The starting design is a 75-residue minibinder with a short strand and three helices, set against a peptidyl-prolyl cis-trans isomerase from Bacteroidota.

Target: MKIGTNKVVALSYTLVVDGDVMETVTADKPMEFIFGTGYLLPKFEENVANKEVGDSFDFKLTALEGYGEENEDAIVELPKDMFMIEGKIEDGLLTVGNVLPMQDSDGNRLQGTIDEIKEDVVVMNFNHPLAGADLHFTGVVVAVREASQQELTKGLHGEKEESSCSTSGGCSGCSGCE

Starting design: MKKRKFYFLQNAEGMKEFYEDMKKRRPLYFLAFYKVQKKKGGKNPEEVLKKYEEWFKKFGKILKRLIKERAKYEQ

The binder's strand pairs with the target's backbone around Q103. Helix 1 covers target V99 to P101, helix 2 reaches target M22 and P129, and helix 3 lies along the target's E90 loop. Below, residues are the binder's unless assigned to the target. All structures and effects on binding are computed, not measured.

Predicted affinity for the F6L/Y7R/E13L/Y29L mutant goes down. The smaller L6 no longer reaches target V76, L78 or L110, while R7 preserves the strand pairing. L13 forfeits a salt bridge to target R109, and L29 a hydrogen bond to target Q111. Any of these losses could contribute.

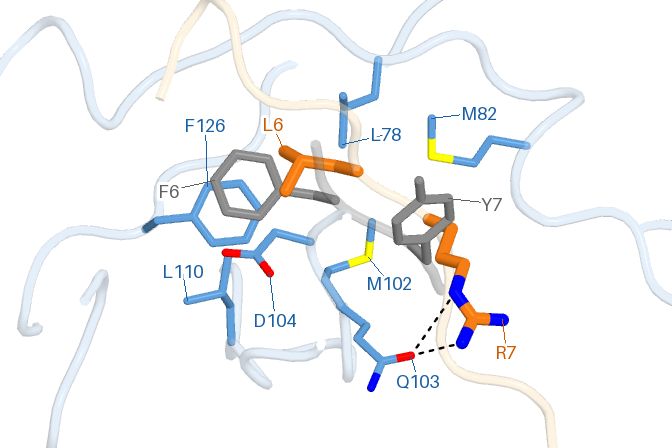
F6L and Y7R near target L78, Q103 and F126, with old side chains gray, new ones orange and target residues blue. Dashes in these pictures mark polar contacts in a single prediction; some don't hold up in repeat predictions, and the text doesn't count them.

With P27L/F33Y/Y34D/V36T, modelled binding is essentially unaffected. Y33 and T36 still rest on target G97. D34 gives up the tyrosine's contacts with target D20 and M22, but L27 now touches that methionine, perhaps compensating. The starting design remains the incumbent.

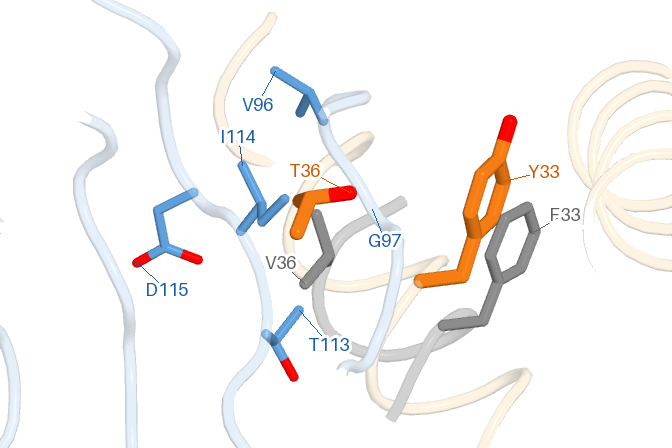
V36T and F33Y beside target V96, G97 and D115.

In this model, K2N/L31W/F33S/K35Y leaves the binder far worse at binding. The pose shifts, and S33 moves toward target V99 and Q111. W31 loses the leucine's seat on target M22, P129 and L130, possibly through excess bulk. Y35 drops the lysine's salt bridge to target E70 and its backbone hydrogen bonds.

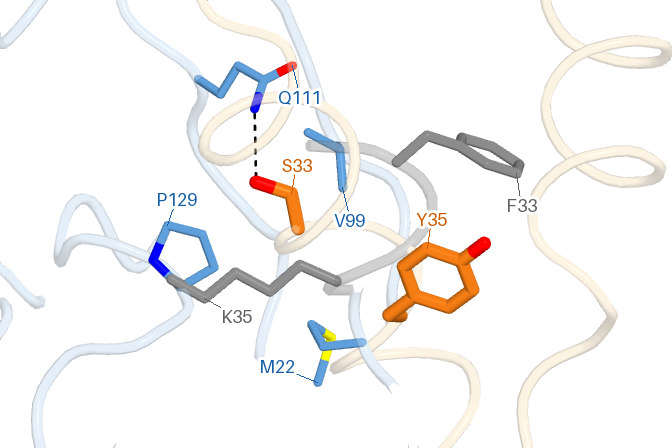
K35Y and F33S near target M22, V99 and P129, with the old binder laid onto the new pose.

Binding-wise, L28M/L66Y/Y73F is predicted to be impaired. M28 adds target H128 to its contact with P129. On helix 3, Y66 keeps target I85 but leaves E90, and position 73 was only marginally engaged. Elsewhere, Q10 and E13 lose contacts, so no single cause stands out.

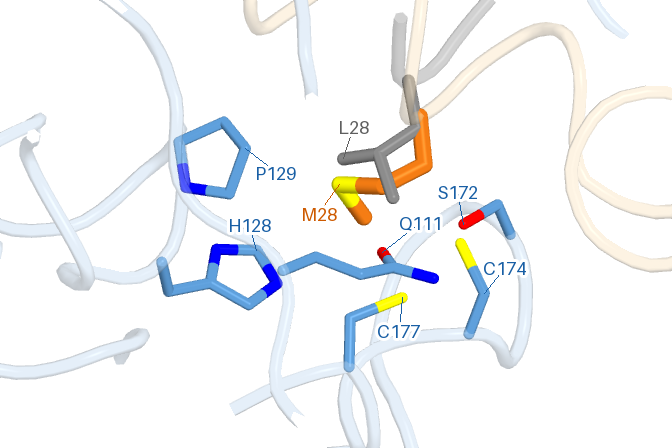
L28M beside target H128 and P129.

Y7R/E13D/K35E is a large step backward from the incumbent in predicted binding. R7 again holds the strand pairing, and the shorter D13 misses target R109. E35 replaces the lysine's salt bridge and hydrogen bonds with a negative charge near target D18, a plausible source of repulsion.

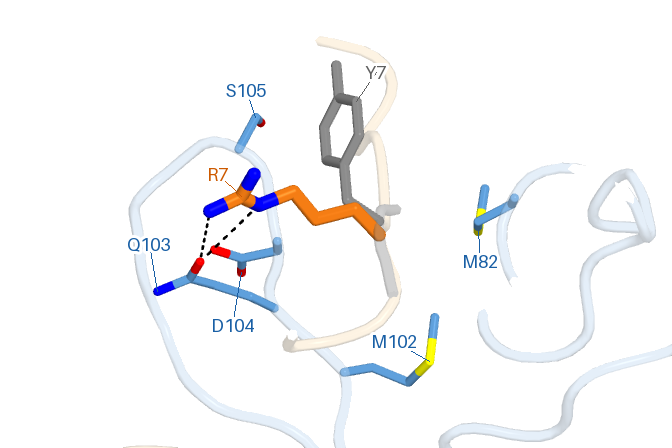
Y7R alongside target Q103, D104 and S105.

Relative to the incumbent, F6M/M15V/E17Q makes the computed interaction neither stronger nor weaker. The long, flexible M6 retains the phenylalanine's partners except target V76. Q17 turns a salt bridge with target R109 into a hydrogen bond, and position 15 had little contact to lose.

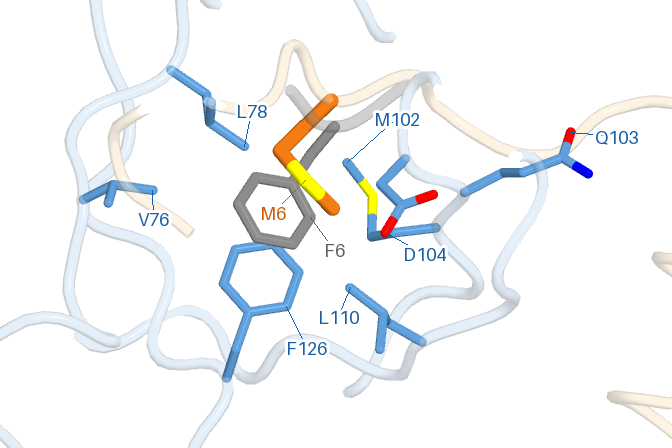
F6M among target V76, L78, L110 and F126.

Predicted affinity falls for D21S/L28M/L31I/A32G. S21 no longer bonds to target Q111, while M28 and I31 retain their predecessors' partners. G32 only grazes target P129; removing the alanine's methyl probably thins the packing and may loosen helix 2.

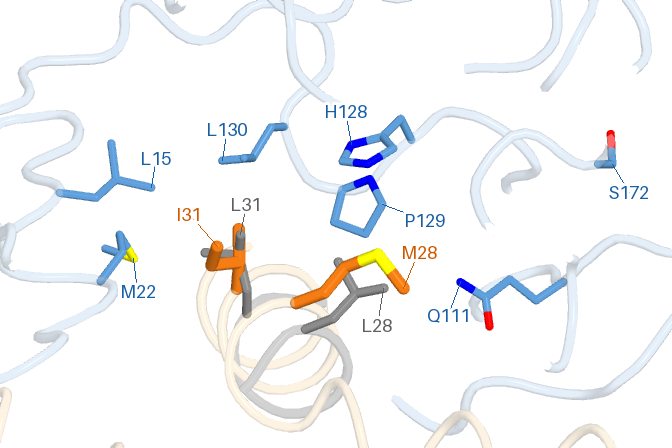
L31I and L28M near target M22, P129 and L130.

With Y7E/P27L/P45I, modelled binding improves, and this mutant becomes the incumbent. E7 sheds the tyrosine's packing but keeps the backbone bond to target Q103. L27 and I45 settle against target E23 and D20, where the prolines offered little. That added surface may outweigh the salt bridges lost from R4 and E13, though no substitution can be credited alone.

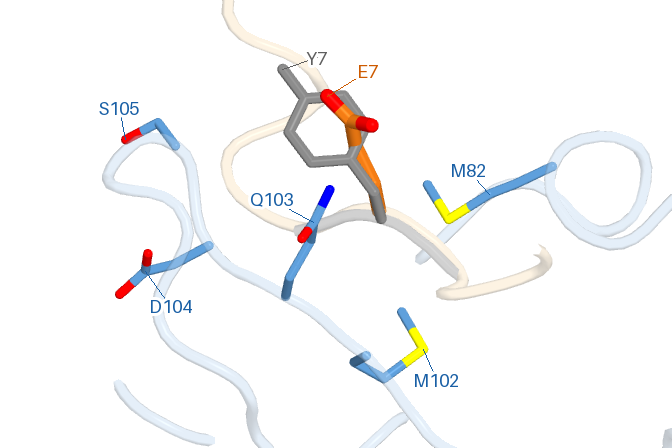
Y7E alongside target Q103, D104 and S105.

In this model, R4W/L9M/F18K/D21L appears to make binding much worse. No reliable pose emerges, so the new contacts cannot be read. In the incumbent, L9 and F18 both cover target P101 and D21 bonds to target Q111. Placing a charged lysine on that largely nonpolar patch is one likely cost.

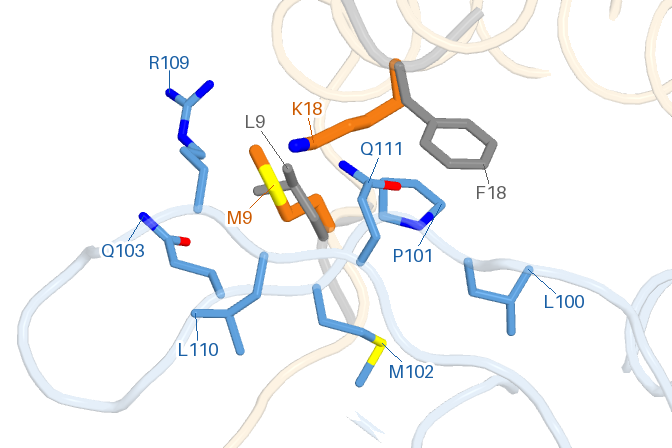
L9M and F18K with target L100, P101, R109 and Q111.

Binding-wise, the Y34M/K35L/K58S/Y73R mutant is computed to be severely impaired. M34 loses target D20. L35 exchanges the lysine's bonds to target E70 and A131 for nonpolar contact, which seems a poor trade. S58 stays unengaged, and a new salt bridge from R73 to target E86 does not rescue the mutant.

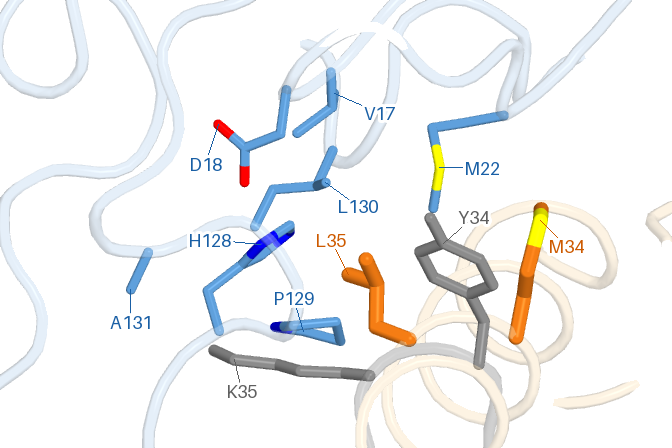
K35L and Y34M near target D18, M22, P129 and A131.

In terms of predicted binding, K5N/F18I/Y29H/Y34W is a step back. N5 keeps its backbone bond, and I18 touches the same target residues as the phenylalanine. H29 and W34, however, lose the tyrosines' hydrogen bonds to target Q111 and D20, respectively, which may explain part of the decline.

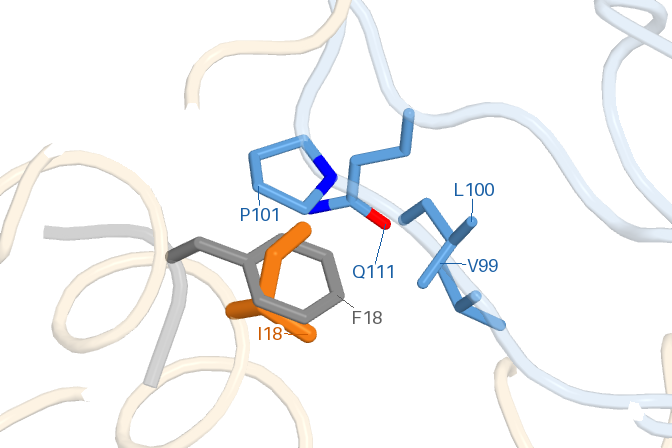
F18I against target V99, L100, P101 and Q111.

Relative to the incumbent, F6Y/F18N/L27K/F30Y weakens the modelled interaction. Y6 broadens its packing, K27 gains a salt bridge to target E23, and Y30 remains peripheral. N18 hydrogen-bonds to target V99 and Q111 but no longer packs against V99 or L100, suggesting that polar bonds cannot replace the ring's coverage.

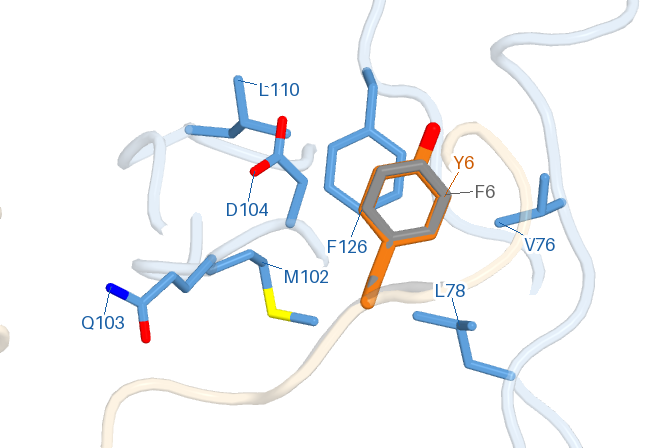
F6Y among target V76, L78, L110 and F126.

Predicted affinity drops sharply for F18L/R25K/K38I/R65L. I38 and L65 remove salt bridges to target D20 and E90, a likely cost against these acidic loops and edges, while position 25 stays marginal. L18 keeps all the phenylalanine's partners, though perhaps with a poorer fit.

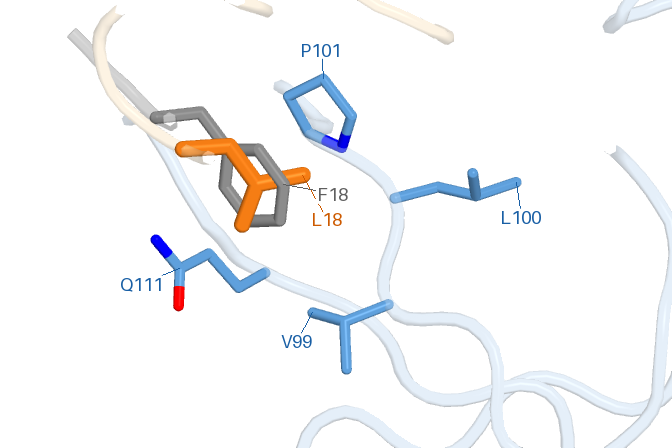
F18L against target V99, L100, P101 and Q111.

With W55N/K58R/I62T/Y73L, computed binding improves, and all four substitutions carry forward. N55 relinquishes target N98, and L73 draws back from target E86. Where the lysine had no steady partner, R58 lies on target D91 and G92 and hydrogen-bonds to T95. T62 adds a bond to the target's D91 backbone. This polar pair plausibly suits the exposed loop.

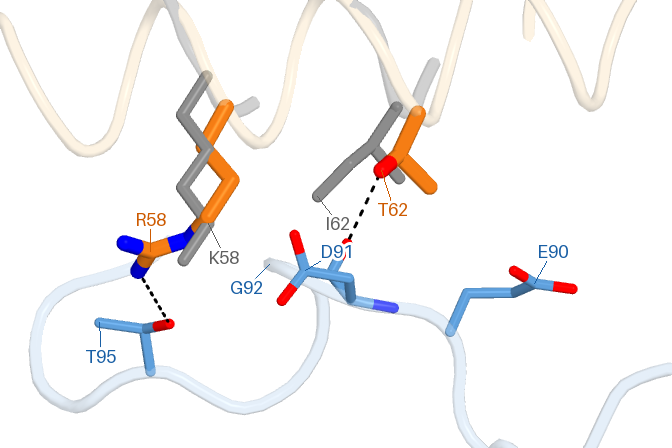
I62T and K58R beside target E90, D91, G92 and T95.

In this model, E7T/F18V/A32Y/K38N leaves the binder far worse at binding. T7 maintains the pairing, and Y32 gains hydrogen bonds to target D115 and N125. But the small V18 loses target L100, N38 loses the salt bridge to target D20, and nearby D21 and Y29 give up contacts with target Q111.

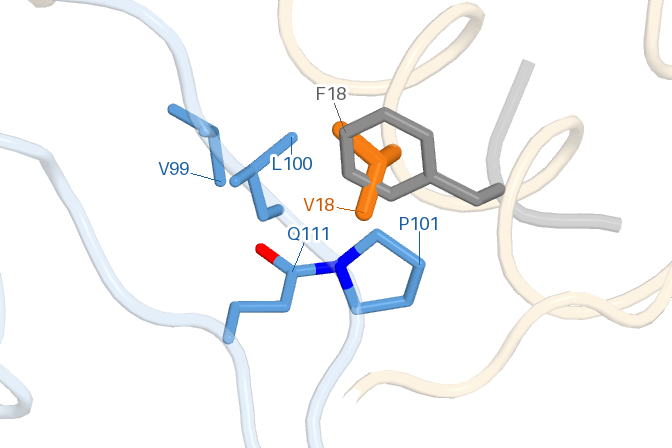
F18V near target V99, L100, P101 and Q111.

Binding-wise, E13F/Y34H/V36N is predicted to be impaired. F13 exchanges a salt bridge for packing on target R109. H34 still bonds to target D20 but no longer to the V17 backbone, and N36 trades target D115 for V96 and I114. These mixed changes leave the cause unclear.

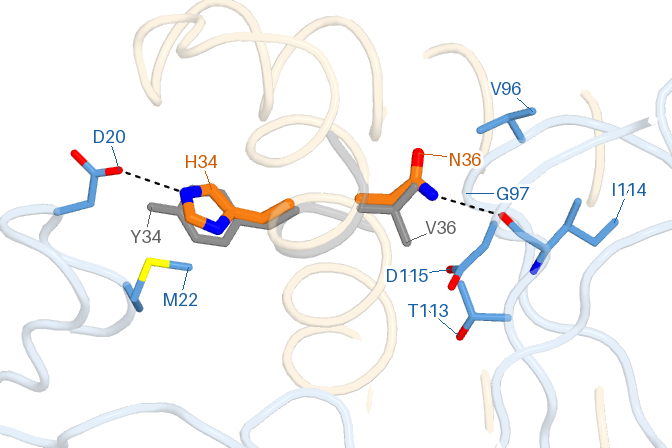
V36N and Y34H near target D20, M22, G97 and I114.

In terms of predicted binding, L9R/K35R/F59Y is neither a gain nor a loss, so the incumbent stands. R9 keeps the leucine's contacts but brings like charge near target R109. R35 bridges to target D18 instead of E70 and retains backbone bonding. Y59 leaves target L100 and bonds to the V99 backbone. Gains and losses may cancel.

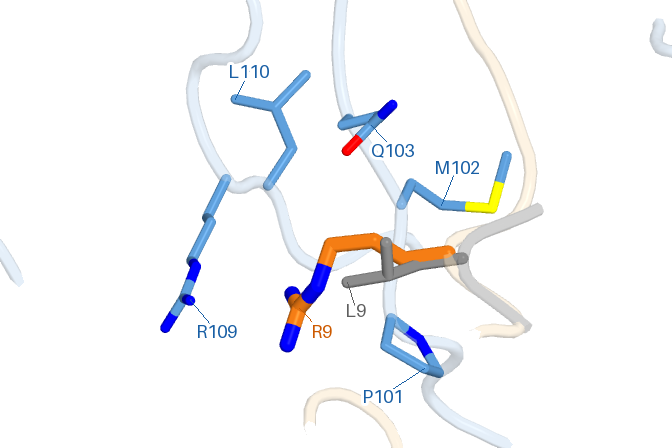
L9R beside target P101, Q103 and R109.

The best design overall carries Y7E/P27L/P45I/W55N/K58R/I62T/Y73L. It has a confidently modelled interface and is predicted to bind far better than the start.

Final design: MKKRKFEFLQNAEGMKEFYEDMKKRRLLYFLAFYKVQKKKGGKNIEEVLKKYEENFKRFGKTLKRLIKERAKLEQ

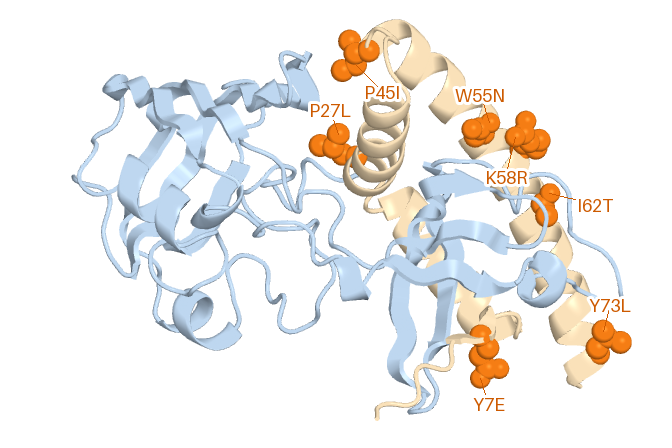
The final complex, with the target pale blue, the binder pale orange and side chains that differ from the start as orange spheres.

Because substitutions came in groups, preferences at single positions are inferences. The predictions favor a binder strand paired with target P101 to S105, with large hydrophobic side chains at 6 and 8; methionine appears tolerable at 6, and glutamate at 7. They favor F18 over target V99 to P101, with D21 and Y29 bonding to target Q111. Every mutant replacing any of these three fares worse.

On helix 2, they favor compact nonpolar L31 and A32 near the target's P129 loop, and lysine or arginine at 35 to meet the target's acids and backbone. Keep K38 for target D20. Y34 is the safer choice beside it, although one mutant loses it without net cost. L27 and I45 extend the packing at this edge. On helix 3, the favored set is R58, T62 and R65, offering hydrogen bonds and positive charge to the target's E90 to T95 loop.

The predictions argue against a smaller or polar residue at 18, tryptophan at 31, a neutral or acidic residue at 35, and stripping the positive charges that face the target's acidic patches.